# Side-chain changes in an antibody against a DUF3365 protein

The target was a DUF3365 domain-containing protein from a Flavobacteriales bacterium.

Target sequence: MRHWMISFVLVGFASCTATAPLDETAALEKGKRITSATFQALSARLSAAMQAGGPARAVEYCSLNALPLVDSISVAEGVHIKRTSDRLRAVHDSPDADEKRALQVMLDQWAQGNAGTVLSDVRMLGDSVAYYQPILIASPTCLKCHGTAGLDLDSNAFAVITQHYPEDAATGYALGELRGMWSIRWKN

Starting antibody Fv, with each chain numbered sequentially: VH: QVQLQESGGGLVQPRGSLKLSCAASGFTFSNYIMNWVRQAPGKGLEWVARIVNKKYNYATYYADSVRDRFTISRDDSQSMLYLQMNNLKTEDTGIYYCVRRDNTISLDYWGQGTTLTVSS VL: DIQLTQSPSSLAVSAGEKVTMNCKSSQNVYSEDFGINFLAWYRQKPGQSPKLLIYWASNRESGVPDRFTGSGSGTDFTLTISSVQAEDLAVYYCKQTFNGTTFGGGTKLEIK

Predicted starting complex, target first:
Amino acid sequence: MRHWMISFVLVGFASCTATAPLDETAALEKGKRITSATFQALSARLSAAMQAGGPARAVEYCSLNALPLVDSISVAEGVHIKRTSDRLRAVHDSPDADEKRALQVMLDQWAQGNAGTVLSDVRMLGDSVAYYQPILIASPTCLKCHGTAGLDLDSNAFAVITQHYPEDAATGYALGELRGMWSIRWKN
Amino acid sequence: QVQLQESGGGLVQPRGSLKLSCAASGFTFSNYIMNWVRQAPGKGLEWVARIVNKKYNYATYYADSVRDRFTISRDDSQSMLYLQMNNLKTEDTGIYYCVRRDNTISLDYWGQGTTLTVSS
Amino acid sequence: DIQLTQSPSSLAVSAGEKVTMNCKSSQNVYSEDFGINFLAWYRQKPGQSPKLLIYWASNRESGVPDRFTGSGSGTDFTLTISSVQAEDLAVYYCKQTFNGTTFGGGTKLEIK
């Protein structure tokens, strides 16, 4: 009896593009670095505007220049940078569905009183990394543009806000409130 | 001008029930997260319960020592905070404070307190 | 749960003296994301309810005299009264809100 053993060589077509697992430590460090650099660039410009013409000049600067500055850093870093909130000043910062969910988790944890557990977060969205970092009203200076009219909101700033942001929802904050979050996205 | 006034304390037997009330004035009550904090006679402070505002769906949180026995609630239309206390134990004896939480997650205004005594 | 240990449990000083009292946390209460220590100090005078003195470890609440200073970071915190006055007779509590809400056991300050 001759048994013909036909050896089938299984030629597997391996994909040249294997999805790498998310390196959370590296992603958190990248998001933190880019957030810090973007914040420092904006803060330097806002400080100059504040010194030149107070809170009103700073709001005017943001209405004209903040988005172009953030966009230039986004291009340089190969990412997409947004500062988003549940109470917006600028419509172009509107949150998408994942951003809304992440911000709601942060707000719920803040309401719980587990403030130390409100952390920067990172996840995969398809083939992209999404980095989220909370933004707090940490200084009375923030309230000159985000505070309450007739109390700590600068009256000249309020006039400029009303003129440039007719749908503004980003007044009436108090010291210690969670203002929103940084949202940074890039291909993994 | 912030005022918090507790009421409804008294003497209760073990396993009994009591409901505390707190009347708030001088601020927009519906915007604030509210707490109960207690103090046993001659002892320190213990956080008891928290209720968030409408924005966070009135979520409630409890200390482990009171979970499933106490219920915090609020009525924003009347500016009232409540604490329903069931299956009371002698360890629940103390002064109960109605407390406002500020946005720095600090307890910035306290009522004068109402006394609960659980004794057979 | 995060435990707070206050020391000393009590002390007595003369008016005008400097007082230092400590609060030690069983876990770090510093948030790197916010740059904030979630530690507060409260004063409770005899027969009164507690009053907030210090928030975020070192920020003085409005209306609190300059003689009250909060300091420290991470796990070790200090409340200092630079020149004690008769009205400072009280029990002082630290509180953390990093994870949950817990109070220290208190430090009783008496004036000789």
């Amino acid at each position: 009896m001759r048994h013909w053993m036909i050896s089938f060589v299984l030629v597997g077509f391996a994909s040249c593009t294997a999805t790498a697992p998310l390196d959370e430590t590296a992603a958190l460090e990248k998001g933190k670095r880019i957030t810090s650099a973007t914040f420092q660039a904006l803060s330097a410009r806002l400080s100059a505007a504040m010194q030149a013409g107070g809170p009103a000049r700073a709001v005017e600067y943001c209405s004209l220049n903040a988005l172009p500055l953030v966009d230039s850093i986004s291009v340089a870093e190969g990412v997409h940078i947004k500062r988003t909130s549940d109470r917006l000043r600028a419509v172009h910062d509107s949150p998408d569905a994942d951003e809304k969910r992440a911000l709601q988790v942060m707000l719920d944890q803040w309401a719980q009183g587990n403030a130390g557990t409100v952390l920067s977060d990172v996840r995969m969205l398809g083939d992209s990394v999404a980095y989220y970092q909370p933004i707090l009203i940490a200084s009375p200076t923030c309230l000159k543009c985000h505070g309450t009219a007739g109390l700590d909101l600068d009256s000249n700033a309020f006039a400029v806000i009303t003129q440039h942001y007719p749908e503004d929802a980003a007044t009436g904050y108090a010291l210690g409130e969670l203002r929103g979050m940084w949202s940074i996205r890039w291909k993994n | 001008q912030v005022q918090l006034q507790e009421s409804g304390g008294g003497l209760v037997q073990p396993r009994g029930s009591l409901k505390l009330s707190c009347a708030a004035s001088g601020f927009t009550f519906s915007n604030y997260i509210m707490n109960w904090v207690r103090q046993a006679p001659g002892k320190g402070l213990e956080w008891v319960a928290r209720i968030v505002n409408k924005k966070y769906n009135y979520a409630t949180y409890y200390a482990d020592s009171v979970r499933d026995r106490f219920t915090i609630s609020r009525d924003d239309s009347q500016s009232m905070l409540y604490l329903q206390m069931n299956n009371l134990k002698t360890e629940d004896t103390g002064i109960y404070y109605c407390v406002r939480r500020d946005n720095t997650i600090s307890l910035d205004y306290w009522g004068q307190g109402t006394t609960l005594t659980v004794s057979s | 749960d995060i435990q707070l240990t206050q020391s000393p449990s009590s002390l007595a000083v003369s008016a005008g003296e400097k007082v230092t009292m400590n609060c030690k946390s069983s876990q770090n209460v510093y948030s790197e994301d916010f740059g904030i220590n979630f530690l507060a100090w409260y004063r409770q005078k005899p027969g009164q309810s507690p009053k907030l003195l210090i928030y975020w470890a070192s920020n003085r609440e409005s209306g609190v005299p300059d003689r009250f200073t909060g300091s420290g970071s991470g796990t070790d915190f200090t409340l200092t009264i630079s020149s004690v006055q008769a009205e400072d007779l009280a029990v002082y509590y630290c509180k953390q809100t990093f994870n949950g809400t817990t109070f220290g056991g208190g430090t009783k300050l008496e004036i000789k």

All structures here were modelled, and all effects on binding were estimated from them without experimental testing.

## Mutant 1

We begin with two heavy-chain changes, I to Y at position 33 and Y to W at position 56. Predicted affinity was lower, so the starting design remained the running best. Position 33 still rested on target A111, while the broader W56 ring added target Q104 and D108 to L107 and A111. Notice that touching more of the target was no guarantee of improvement.

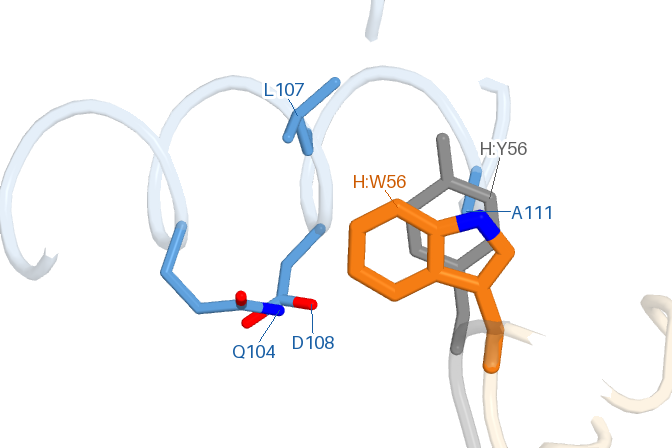
Heavy-chain Y to W at position 56, with the old side chain gray, the new one orange, and target Q104, L107, D108 and A111 blue. Dashes in these pictures mark polar contacts in a single prediction; only those that persist from model to model count as bonds in the text.

## Mutant 2

Next came heavy-chain R to D at position 50 and light-chain F to I at position 38. Predicted binding was sharply reduced. R50 had hydrogen-bonded to the backbone of target Q112, and F38 had lain against target W110 and A115. The mutant could not be placed reliably on the target, so we can only suspect the loss of a hydrogen-bond donor, an aromatic ring, or both.

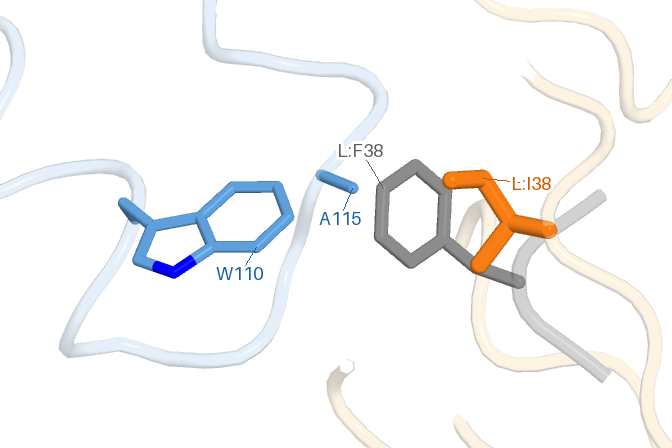
Light-chain F to I at position 38, beside target W110 and A115.

## Mutant 3

With heavy-chain I to Q at position 105 and light-chain D to I at position 33, predicted affinity was higher. Both changes were carried forward.

Position 105 kept target G113 but let go of W110. Light-chain position 33 traded its hydrogen bonds to target S120 for packing across L119, S120 and P134. A hydrophobic side chain plausibly suited that leucine and proline better than a charge did, although neither change was tested alone.

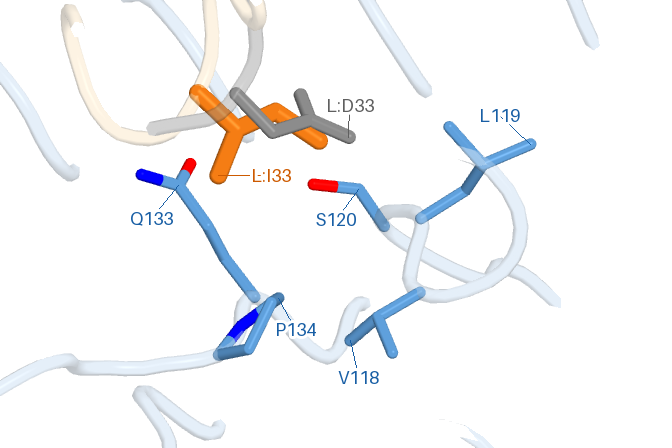
Light-chain D to I at position 33, near target L119, S120 and P134.

## Mutant 4

A single heavy-chain change, V to L at position 52, was predicted to be advantageous and joined the running best. In CDR-H2, valine had touched only target A111, whereas leucine also reached Q112. The extra carbon probably gave a closer fit against this helix.

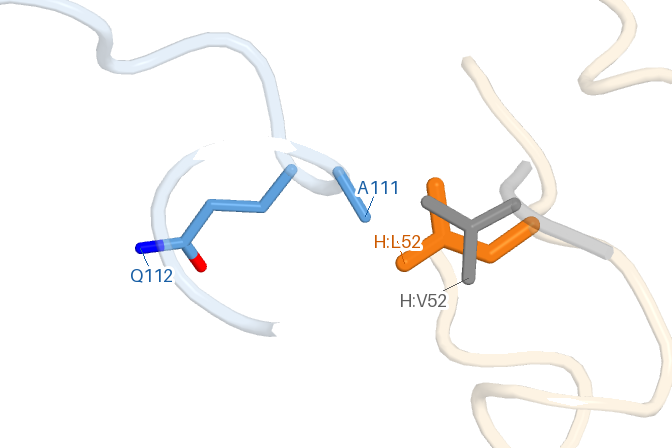
Heavy-chain V to L at position 52, beside target A111 and Q112.

## Mutant 5

Heavy-chain Q to D at position 105, paired with light-chain I to F at position 33, was predicted to be severely damaging. In the running best, Q105 now hydrogen-bonded to the backbone of target W110; the shorter, charged D105 merely grazed target G113 and N114. F33 touched target L119, S120 and Q133 but missed P134, and neighbouring light-chain F34 lost target W110. Either change could have been responsible.

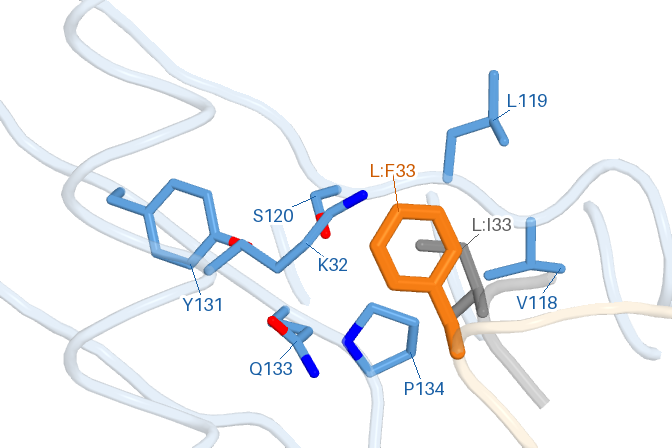
Light-chain I to F at position 33, near target L119, S120, Q133 and P134.

## Mutant 6

The same sites then took heavy-chain Q to G at position 105 and light-chain I to N at position 33. Predicted binding was reduced. Glycine, lacking a side chain, made no lasting contact. N33 replaced packing against target L119 and P134 with hydrogen bonds to S120 and the V118 backbone, which apparently could not offset the combined losses.

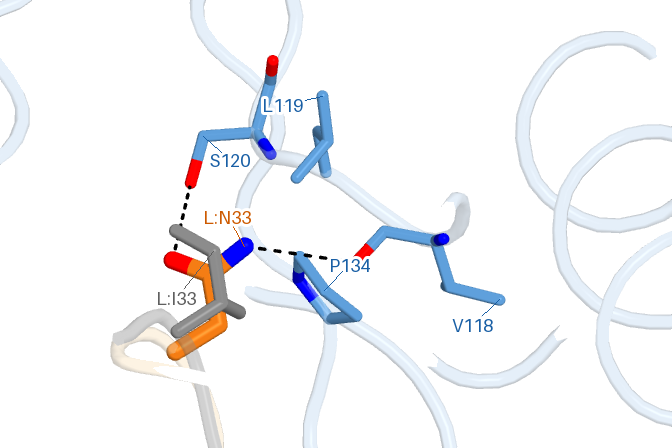
Light-chain I to N at position 33, with target V118, L119, S120 and P134.

## Mutant 7

Heavy-chain L to M at position 52 and light-chain F to L at position 34 gave much lower predicted affinity. M52 kept target A111 but lost Q112. Now consider F34, in CDR-L1: its ring had spanned a hydrophobic patch of target W110, V118, P134, L136 and L178. Leucine reached only P134, making this the likelier culprit, though the salt bridge from heavy-chain K55 to target D86 also disappeared.

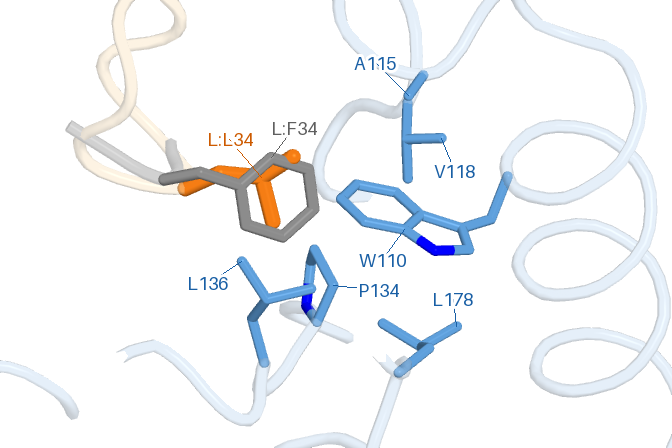
Light-chain F to L at position 34, among target W110, V118, P134, L136 and L178.

## Mutant 8

Heavy-chain L to Y at position 52 came with light-chain G to E at position 100, and predicted binding was greatly reduced. Y52 kept leucine's contacts and added a hydrogen bond to the target Q112 backbone, while E100 preserved glycine's backbone bond to target N114. However, heavy-chain R50, K55 and Y56 lost target Q112, D86 and L107, respectively. Perhaps the bulky tyrosine displaced its loop.

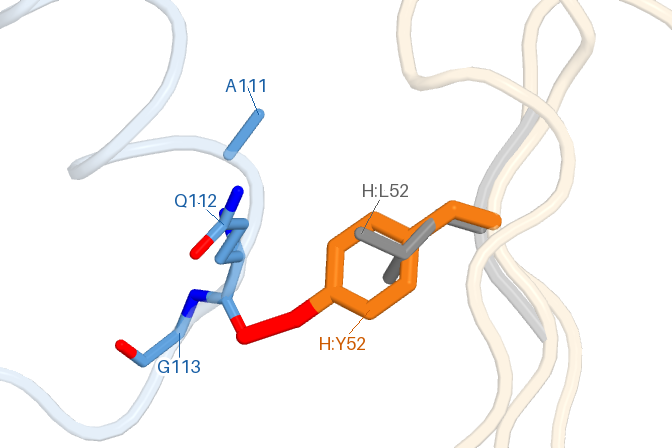
Heavy-chain L to Y at position 52, near target A111, Q112 and G113, with the old binder superimposed on the new pose.

## Mutant 9

On its own, light-chain I to V at position 36 lowered predicted affinity. Isoleucine had only brushed target L136, and the shorter valine made no persistent contact. Even that marginal touch may have mattered, or isoleucine may have supported CDR-L1 itself.

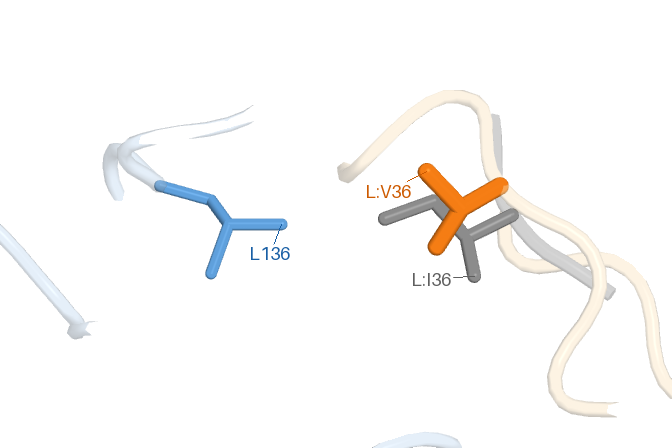
Light-chain I to V at position 36, near target L136.

## Mutant 10

Two heavy-chain changes in CDR-H3, D to A at position 102 and N to H at position 103, improved predicted binding and entered the running best. Neither residue at 102 engaged the target steadily. H103 lay against target A174 and E177, where asparagine had met G176 and E177. Elsewhere, heavy-chain Q105 gained packing against target W110, and heavy-chain L52 lost target Q112. The benefit could have come from histidine's ring or from removing a negative charge in a loop facing E177.

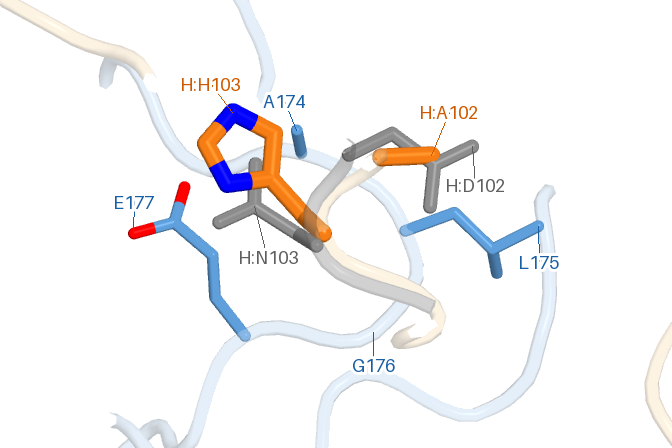
Heavy-chain D to A at position 102 and N to H at position 103, with target A174 through E177.

## Mutant 11

Light-chain G to S at position 100 was predicted to be tolerated, but it brought no clear gain and was not kept. Both residues bonded to target N114 through their own backbone, an interaction that needs no particular side chain.

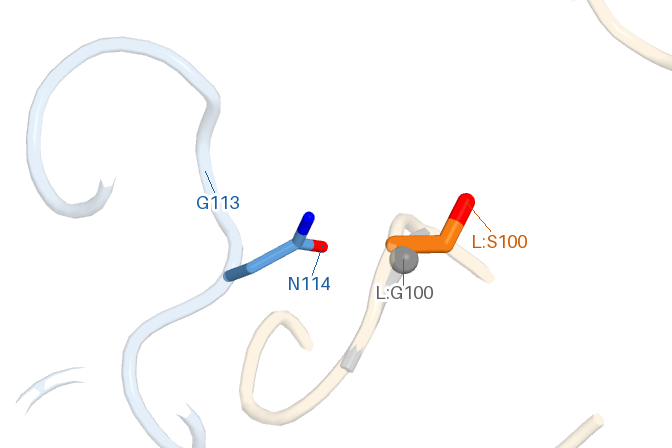
Light-chain G to S at position 100, beside target G113 and N114.

## Mutant 12

Heavy-chain Q to D at position 105 returned, this time with light-chain I to L at position 36. Predicted affinity was far lower. L36 skimmed target L136 much as isoleucine had, but D105 lost both the hydrogen bond and the packing with target W110. Suspicion therefore fell on aspartate, whose carboxylate cannot donate a hydrogen bond and is costly to remove from water.

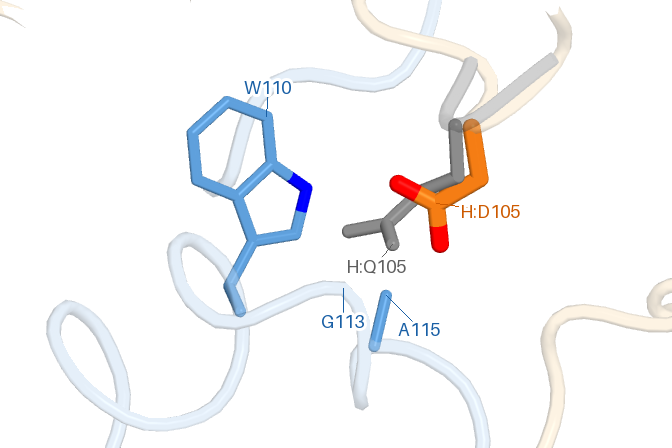
Heavy-chain Q to D at position 105, near target W110, G113 and A115.

## Mutant 13

Light-chain F to W at position 38 left predicted binding essentially unchanged, and phenylalanine stayed. Both rings met target W110 and A115, suggesting room for a larger aromatic but no reward for it.

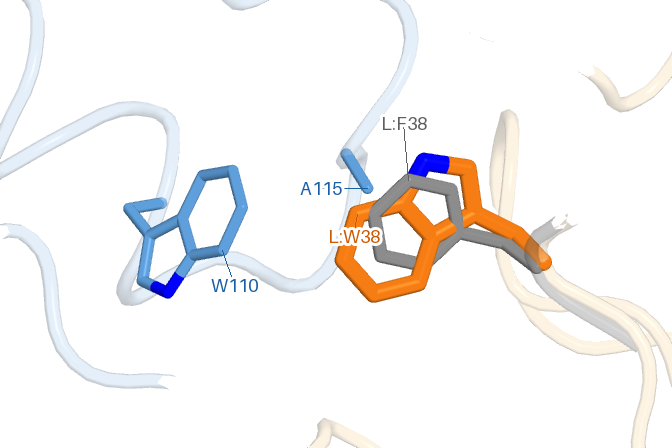
Light-chain F to W at position 38, beside target W110 and A115.

## Mutant 14

Heavy-chain H to Q at position 103 and Q to L at position 105 were together predicted to be tolerated, leaving the running best in place. Q103 retained target A174 and E177 and added G176. L105 gave up the hydrogen bond but covered target W110, G113 and A115, so nonpolar packing may have stood in for it.

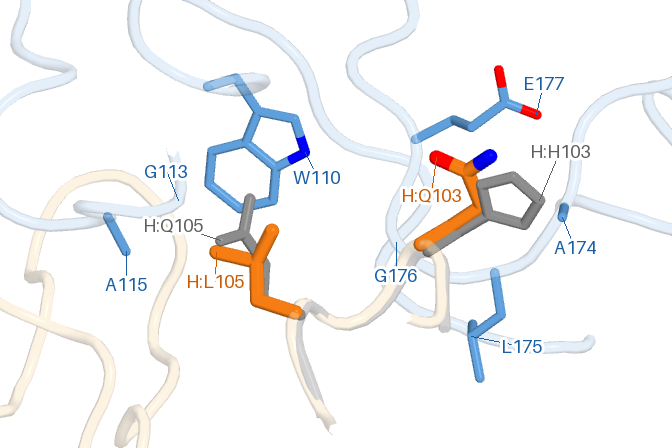
Heavy-chain H to Q at position 103 and Q to L at position 105, with target W110, A115, A174 and E177.

## Mutant 15

Heavy-chain R to A at position 101 and light-chain F to V at position 34 were predicted to be highly damaging together. Alanine lost arginine's hydrogen bond to the target A111 backbone, and valine held only W110 and L136 of the target's hydrophobic patch. Both side chains were probably too short, though their effects could not be separated.

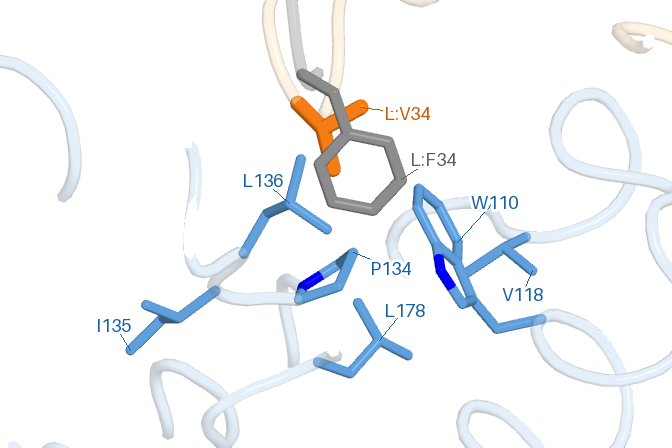
Light-chain F to V at position 34, among target W110, V118, P134, L136 and L178.

## Mutant 16

With heavy-chain R to S at position 50 and Q to N at position 105, predicted binding was reduced. Both stayed polar, yet their hydrogen bonds to the target backbone at Q112 and W110 vanished, presumably for lack of reach. Light-chain F98 also lost its backbone bond to target A115.

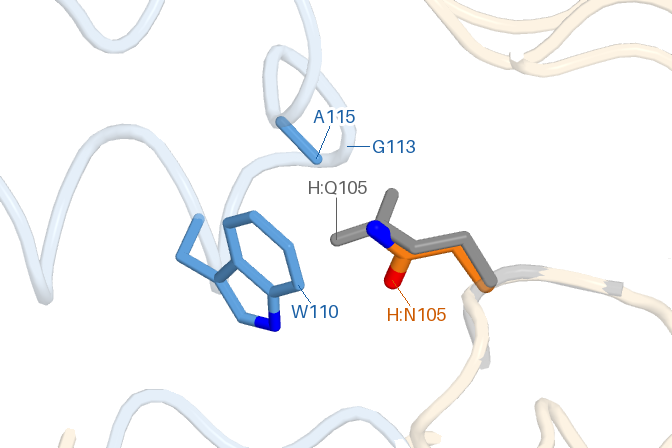
Heavy-chain Q to N at position 105, near target W110, G113 and A115.

## Mutant 17

Heavy-chain R to K at position 101 and T to I at position 104 yielded lower predicted affinity. K101 still bonded to the target A111 backbone, and I104 still leaned on target L175, so the contacts left this result unexplained.

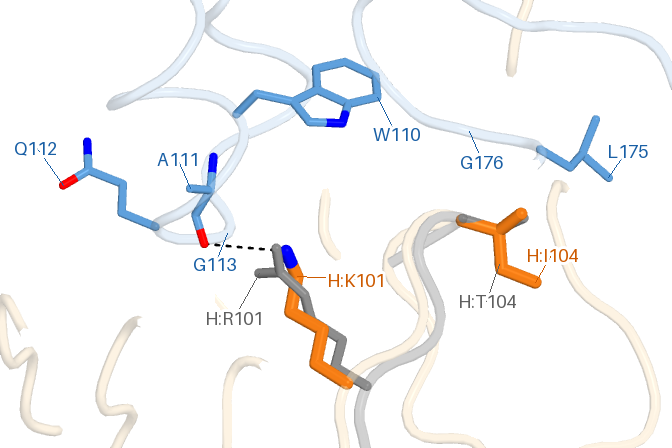
Heavy-chain R to K at position 101 and T to I at position 104, with target W110, A111 and L175.

## What this target wants

The overall best was mutant 10, with far higher predicted affinity than the start and a confidently modelled interface. It carried heavy-chain L52, A102, H103 and Q105, plus light-chain I33.

Final sequence: VH: QVQLQESGGGLVQPRGSLKLSCAASGFTFSNYIMNWVRQAPGKGLEWVARILNKKYNYATYYADSVRDRFTISRDDSQSMLYLQMNNLKTEDTGIYYCVRRAHTQSLDYWGQGTTLTVSS VL: DIQLTQSPSSLAVSAGEKVTMNCKSSQNVYSEIFGINFLAWYRQKPGQSPKLLIYWASNRESGVPDRFTGSGSGTDFTLTISSVQAEDLAVYYCKQTFNGTTFGGGTKLEIK

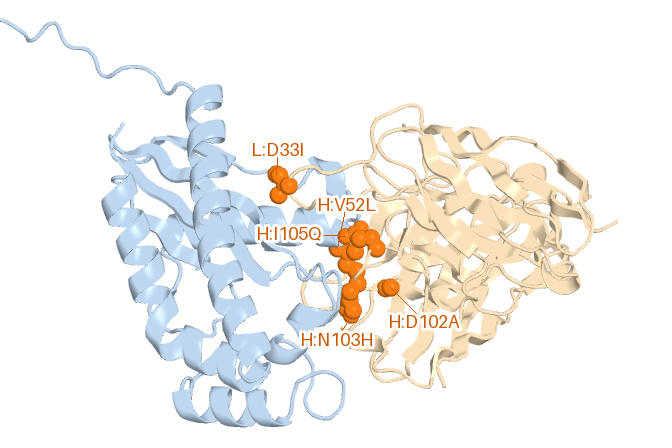
The final complex, with the target pale blue, the binder pale orange and the changed side chains as orange spheres.

So what should you take away? In the light chain, the predictions favored hydrophobic coverage: F34 on the patch around target W110 and L136, I33 against target L119 and P134, an aromatic at 38, and isoleucine over valine at 36.

In the heavy chain, they favored leucine at 52 against target A111, arginines at 50 and 101 reaching the target's backbone, and A102 with H103 near target E177. Position 105 did well with glutamine against target W110, or with leucine when 103 was glutamine.

Mostly on the evidence of paired changes, the predictions argued against shrinking light-chain F34, replacing those heavy-chain arginines, putting tyrosine at heavy-chain 52, or placing a short residue, especially aspartate, at heavy-chain 105.